# Mutations in a minibinder against ribonuclease VapC

The target is ribonuclease VapC from Spirochaetales.

Target sequence: MEYLCDTNVVGELMRREPDPRLLQWFRTMDRVFISVITVEETLFGLRRKGLVHKEAWFRRFLLGAAEVVPVDGETAAWAGERRGEHAAAGMTRTQADALIAACAWRRGLVVATRNVRDFEGYGLPVFNPFDQR

Starting binder sequence: DDEDLFEDLLEFLEEEGESVLIEIIIGFYMIFEFENFEEFLEFARRNPEFFDDILEGFRRWRRRNRGRGRRRR

Folding the sequences together gives this model.
Amino acid sequence: MEYLCDTNVVGELMRREPDPRLLQWFRTMDRVFISVITVEETLFGLRRKGLVHKEAWFRRFLLGAAEVVPVDGETAAWAGERRGEHAAAGMTRTQADALIAACAWRRGLVVATRNVRDFEGYGLPVFNPFDQR
Amino acid sequence: DDEDLFEDLLEFLEEEGESVLIEIIIGFYMIFEFENFEEFLEFARRNPEFFDDILEGFRRWRRRNRGRGRRRR
């Protein structure tokens, strides 16, 4: 199984005491996938707060452990179509989440997220590495 | 020597094929700016579910390499 990690999963790795279940889950992997949208959201958040050491590590992590999934035209079209369908059915989705889901769809990846509900309804496999059961 | 111990830890993890884990541990050093290996161990003791197996494997790896290679540090 290969996973596309959403922004909150990546953010947890940079916490003082990351959730041990997440850390154990990362040990089972050779490589993780990250949407280009998550790259933008993460760097925005780190730069806004002046978190220079976390930013340096994130850039190293991108080079050494991650594969960045871009948004091409087909990816963008799928995201717009799915978000539009959800909106017509009364479900508001953020643009960022729709594009992240589309990156996972484009590469056949499982979406790894704490917020399973944000990704339900896209017809994609979704996994919560923070499962609290 | 403390600096040699961190480099040894990375060598152990590299031999185990733990590429994601290596980056995570390097990240802890970069983010928290540990001054020496003992500070890392203090951090690791606060996160035993993650670190206990790693450090146990490392101690066993070091015992296996005692006669071989401490001169190359």

All structures and binding effects described here are computed, and none has been measured.

Round 1. The binder mutation F32→L replaces a helix 2 phenylalanine that rests against target R16. The variant is predicted to bind more tightly and becomes the parent sequence. Leucine keeps the same contact, so an aromatic ring appears unnecessary here. Among several shifts elsewhere, binder R46 is no longer close to the like charge of target R16, and binder F50 gains a backbone hydrogen bond to target R27. Either change may contribute.

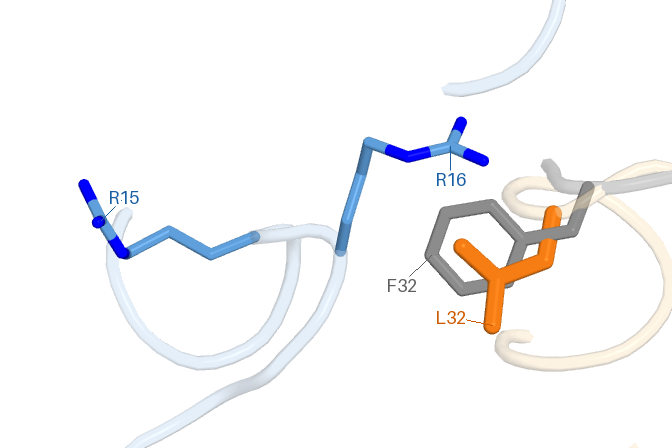
F32→L beside target R15 and R16, with the old side chain in gray, the new one in orange and target residues in blue. Only one of the repeated predictions is pictured each time, with dashes for its possible hydrogen bonds; the discussion ignores those that don't recur across predictions.

Round 2. In E18→R + V20→L, the binder's loop glutamate has no steady partner, while the helix 2 valine lies against target D30, R31 and A65. Predicted affinity rises, and both mutations are carried forward. The arginine hydrogen-bonds to the backbone of target R27, and the leucine meets target F26, M29 and D30. Better hydrophobic packing or the removal of a negative charge could be responsible, but this round cannot separate them.

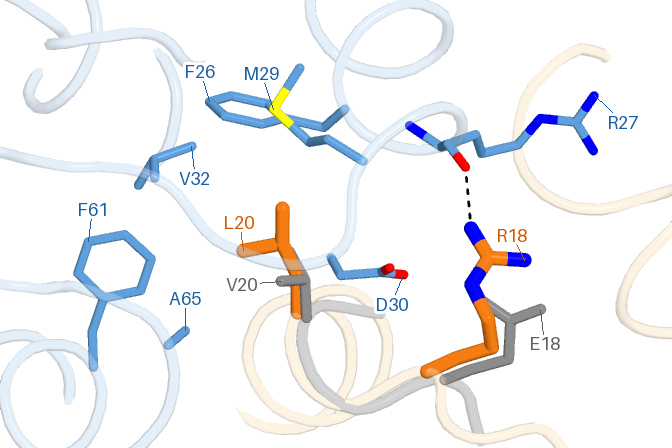
E18→R + V20→L with target F26, R27, M29, D30, V32, F61 and A65.

Round 3. R18→Q + L20→V changes the arginine bonded to the backbone of target R27 and the leucine against target F26, M29 and D30. Predicted affinity is about the same, and the parent sequence stays. Glutamine only grazes target R27, valine contacts target M29, D30, R31 and A65, and binder D53 loses a salt bridge to target R27. Since this variant differs from the round 1 design only at position 18, the gain in round 2 may owe more to losing glutamate than to acquiring arginine or leucine.

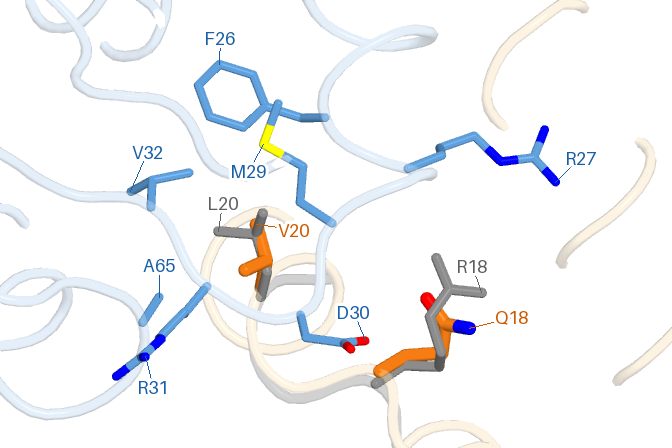
R18→Q + L20→V with target F26, R27, M29, D30, R31, V32 and A65.

Round 4. L20→I + I24→E alters two helix 2 residues, the first touching target F26, M29 and D30 and the second target L13 and F26. The pair is predicted to be severely damaging and is dropped. No reliable binding arrangement emerges, so new contacts cannot be assigned. A likely cause is the cost of burying a carboxylate against two hydrophobic side chains, although isoleucine at position 20 may add to the harm.

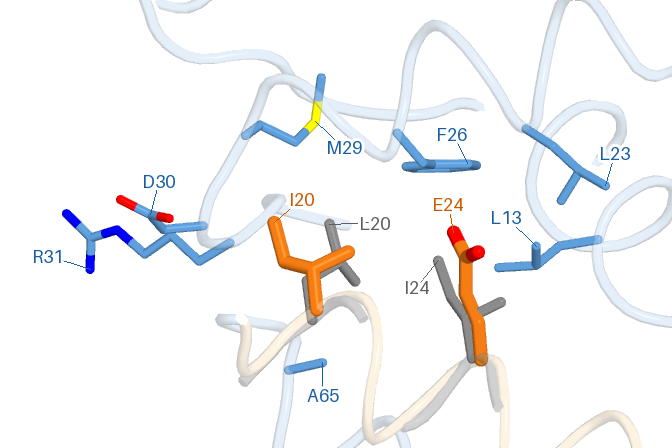
L20→I + I24→E laid onto the parent's pose, with target residues including L13, F26, M29 and D30.

Round 5. S19→P + L20→V replaces a helix 2 serine that brushes target G64, along with the leucine on target F26, M29 and D30. The combination is predicted to be tolerated, with no clear gain, and is not adopted. Proline lightly touches target D30, G64 and A65, and valine again lies against target M29, D30, R31 and A65. Proline probably fits because the start of a helix does not need its backbone amide to donate a helical hydrogen bond.

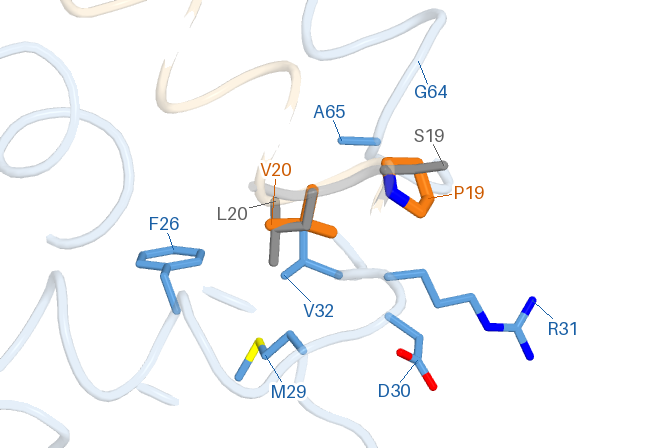
S19→P + L20→V with target residues including M29, D30, R31, G64 and A65.

Round 6. N47→Y + N65→R changes a loop asparagine that scarcely reaches target L23 and a helix 4 asparagine with no steady contact. The variant comes out far ahead in the prediction and becomes the parent sequence. Tyrosine hydrogen-bonds to the backbone of target P18 and covers target P18, P20 and L23, while the arginine finds no lasting partner. Aromatic rings pack well against prolines, making tyrosine the more plausible contributor, though the two mutations are not separated here.

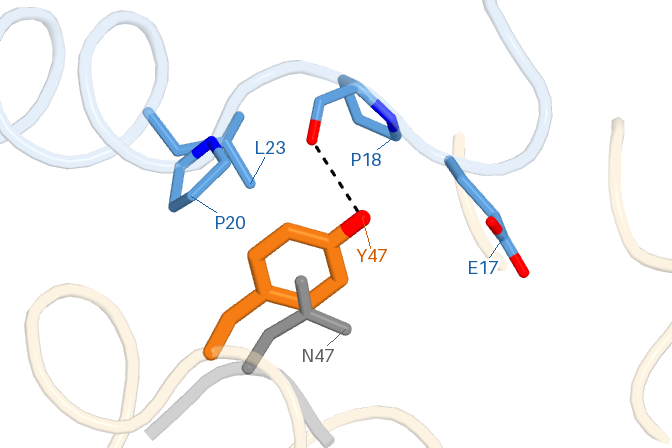
N47→Y beside target E17, P18, P20 and L23.

Round 7. L20→V + Y47→N restores two starting residues, replacing the leucine on target M29 and D30 and the tyrosine on target P18, P20 and L23. Predicted affinity falls sharply, so the parent sequence is retained. Valine makes the same contacts as in rounds 3 and 5, but asparagine holds on to nothing. Because valine is tolerated in those rounds and binder R65 is still present, the loss points to the tyrosine.

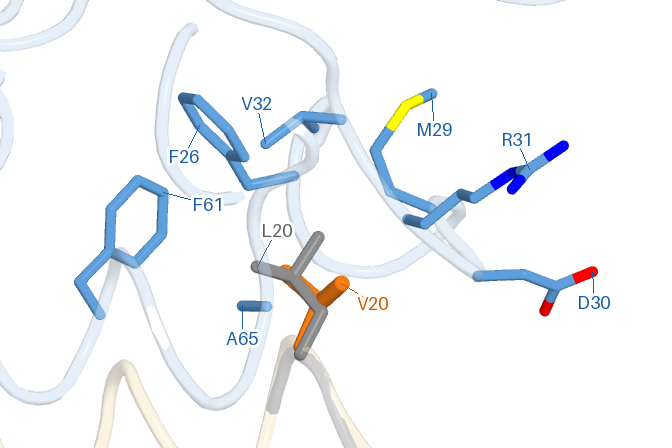
L20→V with target F26, M29, D30, R31, V32, F61 and A65.

Round 8. Y47→M + F50→Q replaces the tyrosine on target P18, P20 and L23 and a helix 4 phenylalanine against target L23 and R27. The variant is predicted to bind far more weakly and is set aside. Its position on the target cannot be modelled with confidence. Removing both rings around target L23 probably dismantles a shared hydrophobic patch, but each mutation's part in this is unknown.

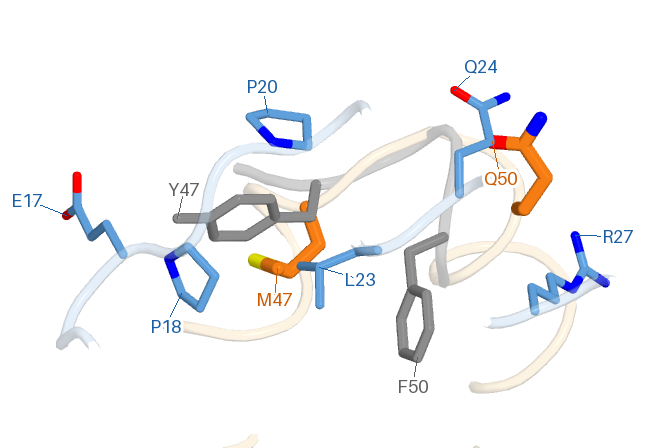
Y47→M + F50→Q with target E17, P18, P20, L23, Q24 and R27.

Round 9. In R46→Y + Y47→F, the helix 3 arginine forms a salt bridge with target E17, and the existing tyrosine bonds to the backbone of target P18. The pair is predicted to destabilize the complex and is not kept. The new tyrosine at position 46 has no steady contact. Phenylalanine covers target E17, P18, P20 and L23 but, lacking a hydroxyl, makes no hydrogen bond. With ring packing preserved, the loss of one or both polar interactions is the likely cost.

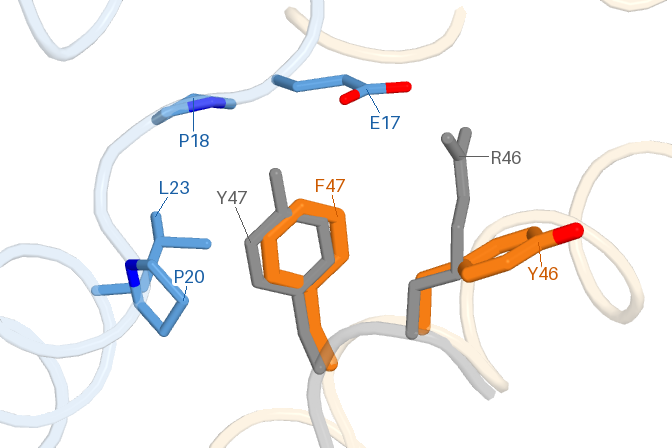
R46→Y + Y47→F beside target E17, P18, P20 and L23.

Round 10. G27→I + E33→Y changes a helix 2 glycine that just reaches target W57 and a loop glutamate that lies against and hydrogen-bonds to target H53. The variant comes out behind in the prediction, leaving the parent sequence in place. The binder sits differently: tyrosine hydrogen-bonds to target M14, R16 and K54 and leans on target R15 and R16, while isoleucine has no steady partner. Added bulk at position 27 or loss of the histidine contact may prompt the shift, which the new bonds apparently do not repay.

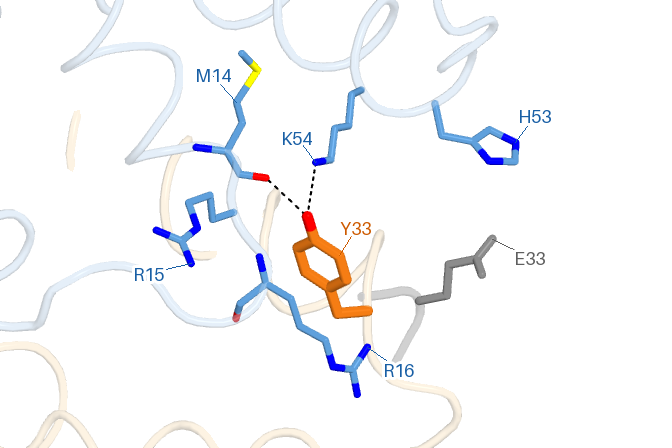
E33→Y with target M14, R15, R16, H53 and K54.

Round 11. R18→W + L20→Y puts aromatic rings in place of the arginine bonded to the backbone of target R27 and the leucine on target M29 and D30. Predicted affinity falls, and neither mutation is retained. Tryptophan only skims target R27. Tyrosine bonds to the backbone of target F26 and contacts target F26, M29, D30, R31 and A65, while binder I24 loses its contact with target L13. The larger side chain may disturb neighboring packing, though the tryptophan could also be at fault.

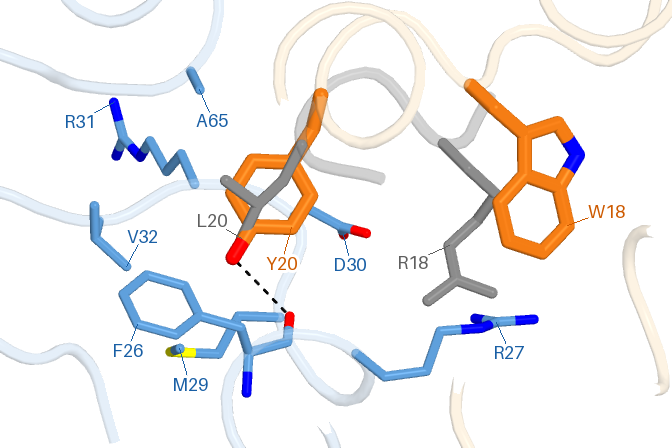
R18→W + L20→Y with target F26, R27, M29, D30, R31, V32 and A65.

Round 12. F40→L + D53→P replaces a helix 3 phenylalanine with no steady target contact and a helix 4 aspartate that now only brushes target R27. Together they are predicted to stabilize the complex, and both enter the parent sequence. Proline rests against target R27, while leucine stays off the interface. Binder I31 regains target W57, although binder F28 loses target P18 and binder F50 its hydrogen bond to target R27. Proline may suit the arginine's nonpolar stem, or leucine may adjust the binder's internal packing.

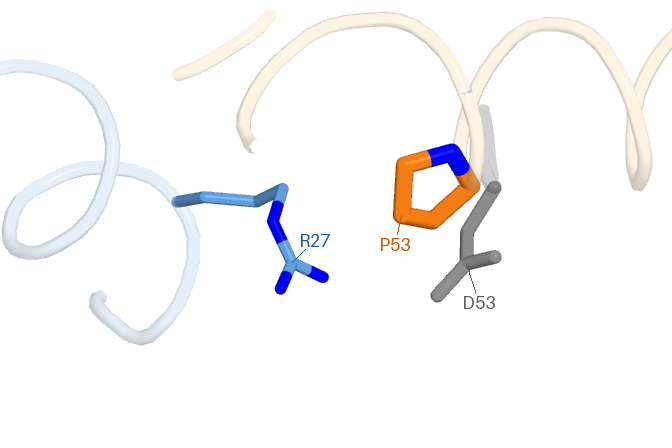
D53→P beside target R27.

Round 13. L20→Q + I26→A changes the leucine now touching target F26, M29, D30 and A65 and a helix 2 isoleucine against target R60. Much weaker binding is predicted, and the variant is discarded. Glutamine hydrogen-bonds to the backbone of target F26 and V32 but leaves target M29, and alanine hardly reaches target W57 and R60. The bonds may not offset the cost of stripping water from an amide, and the shorter side chain at position 26 gives up packing. Either could explain the drop.

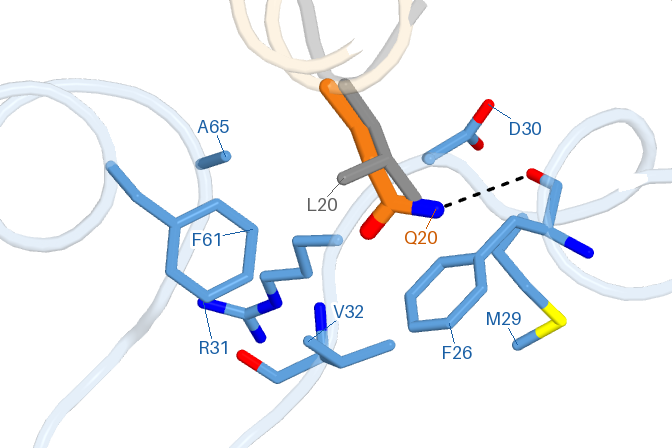
L20→Q with target F26, M29, D30, R31, V32, F61 and A65.

Round 14. R66→P replaces a helix 4 arginine that has no steady contact with the target. Predicted affinity is essentially unchanged, and the parent sequence stands. Proline makes no contact either. Although it usually disrupts helices, any disturbance this close to the binder's C terminus probably does not reach the interface.

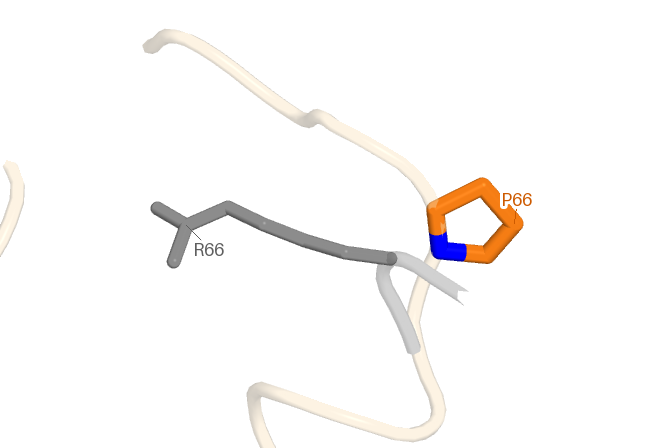
R66→P, with no target residue near enough to be drawn.

Round 15. In I26→M + E33→R, the isoleucine lies against target R60 and the glutamate hydrogen-bonds to target H53. The variant comes out about level in the prediction and is not carried forward. Methionine keeps the contact with target R60, arginine rests on target H53 without the hydrogen bond, and binder F28 regains target P18. Unless opposing effects cancel, another sizable hydrophobic residue serves at position 26 and the bond at position 33 is dispensable.

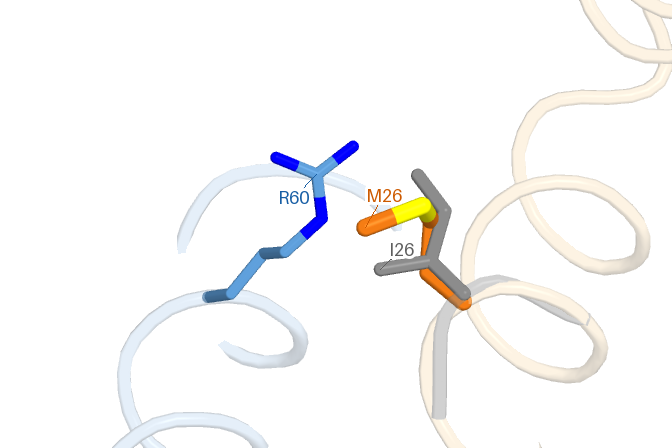
I26→M beside target R60.

Round 16. G27→E + E49→Q changes the glycine next to target W57 and a helix 4 glutamate that touches target Q24 and bonds through its backbone to target R27. The mutations are predicted to destabilize the complex strongly and are rejected. Glutamine preserves both interactions at position 49. The new glutamate presses against target W57, and binder I31 loses its contact with that ring. Position 27 is therefore the likelier cause, through bulk or buried charge, although it is not tested alone.

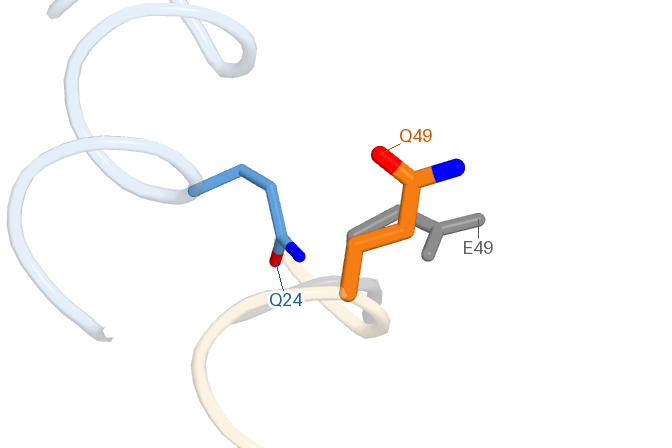
E49→Q beside target Q24.

Round 17. L20→Q + Y47→W replaces the leucine on target F26, M29, D30 and A65 and the tyrosine on target P18, P20 and L23. This variant comes out far behind in the prediction, and the parent sequence is kept. No dependable model of the complex is obtained. Glutamine at position 20 also features in the large loss of round 13, which suggests that it suits the site poorly, but tryptophan may also fit less well than tyrosine.

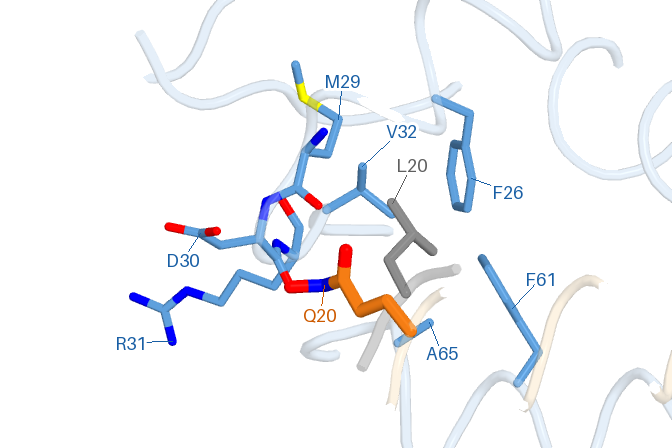
L20→Q shown with target F26, M29, D30, R31, V32, F61 and A65.

Round 18. G17→K adds a positively charged side chain at a loop glycine in marginal contact with target D30. The mutation is predicted to be tolerated without benefit and is not adopted. Lysine also only grazes the aspartate and forms no salt bridge, probably because it remains flexible and exposed to water.

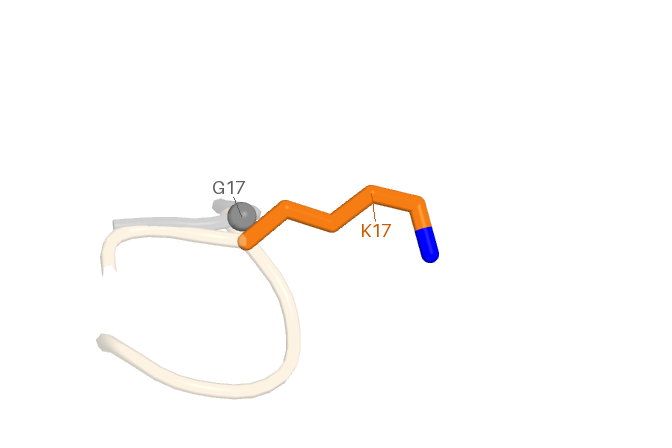
G17→K, with no target residue close enough to be shown.

Round 19. R18→Y + L32→Q replaces the arginine bonded to the backbone of target R27 and the leucine against target R16. The variant is predicted to bind more weakly, so the parent sequence remains. Tyrosine has no steady contact, and binder E49 loses its backbone hydrogen bond to target R27. Glutamine stays against target R16 and adds a bond to its backbone. The losses around target R27 may outweigh that bond, or position 32 may prefer a nonpolar side chain.

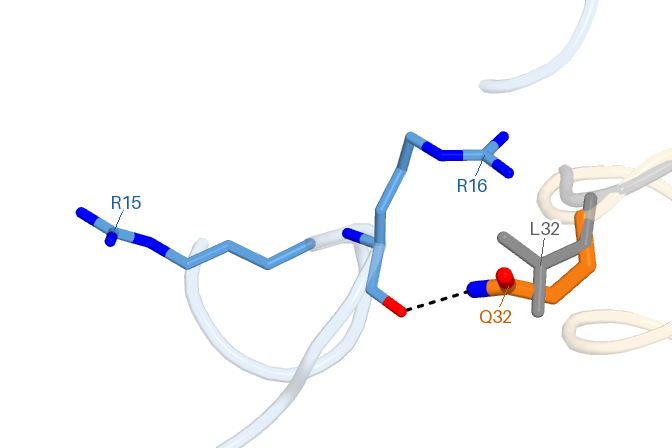
L32→Q beside target R15 and R16.

The best design is the parent sequence established in round 12, carrying E18→R + V20→L + F32→L + F40→L + N47→Y + D53→P + N65→R. It is predicted to bind far more tightly than the starting binder, and its interface is modelled with confidence.

Final binder sequence: DDEDLFEDLLEFLEEEGRSLLIEIIIGFYMILEFENFEELLEFARRYPEFFDPILEGFRRWRRRRRGRGRRRR

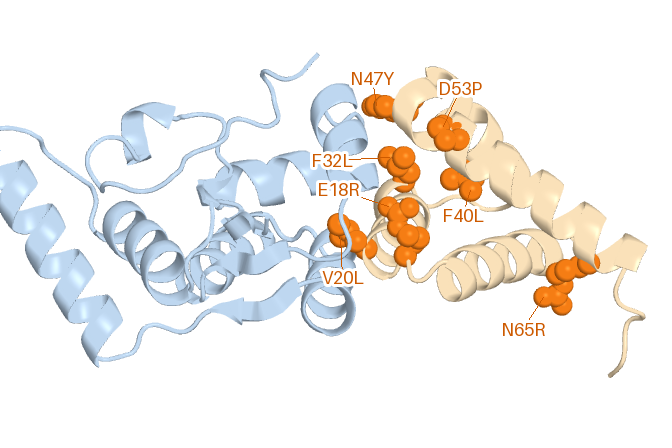
The final complex, with the target in pale blue, the binder in pale orange and side chains that differ from the start as orange spheres.

The predictions favor a largely hydrophobic face on binder helix 2. Binder L20 and I24 share target F26, binder F28 meets target L23, binder M30 and I31 share target W57, and binder I26 lies against target R60, which also forms a salt bridge with binder E23. Of these, binder positions 23, 28, 30 and 31 are never varied, so their roles rest on modelled contacts alone. Leucine or valine suits position 20, isoleucine or methionine suits position 26, and leucine is preferred to phenylalanine at position 32. Glycine appears the safest choice at position 27, beside target W57.

Beyond that helix, the best-supported preference is for tyrosine at binder position 47, where it can cover target P18, P20 and L23 while hydrogen-bonding to the backbone. Binder L21, F50, P53 and I54 surround target R27 with nonpolar groups, and binder R18 and E49 add hydrogen bonds to it. Arginine or glutamine appears better than glutamate at position 18.

The predictions argue against glutamate at binder positions 24 and 27, glutamine at position 20, large rings at positions 18 and 20, alanine at position 26, and removal of the rings at positions 47 and 50, although each warning comes from paired mutations. Overall, they favor well-fitted nonpolar packing, with hydrogen bonds added where they leave that packing intact.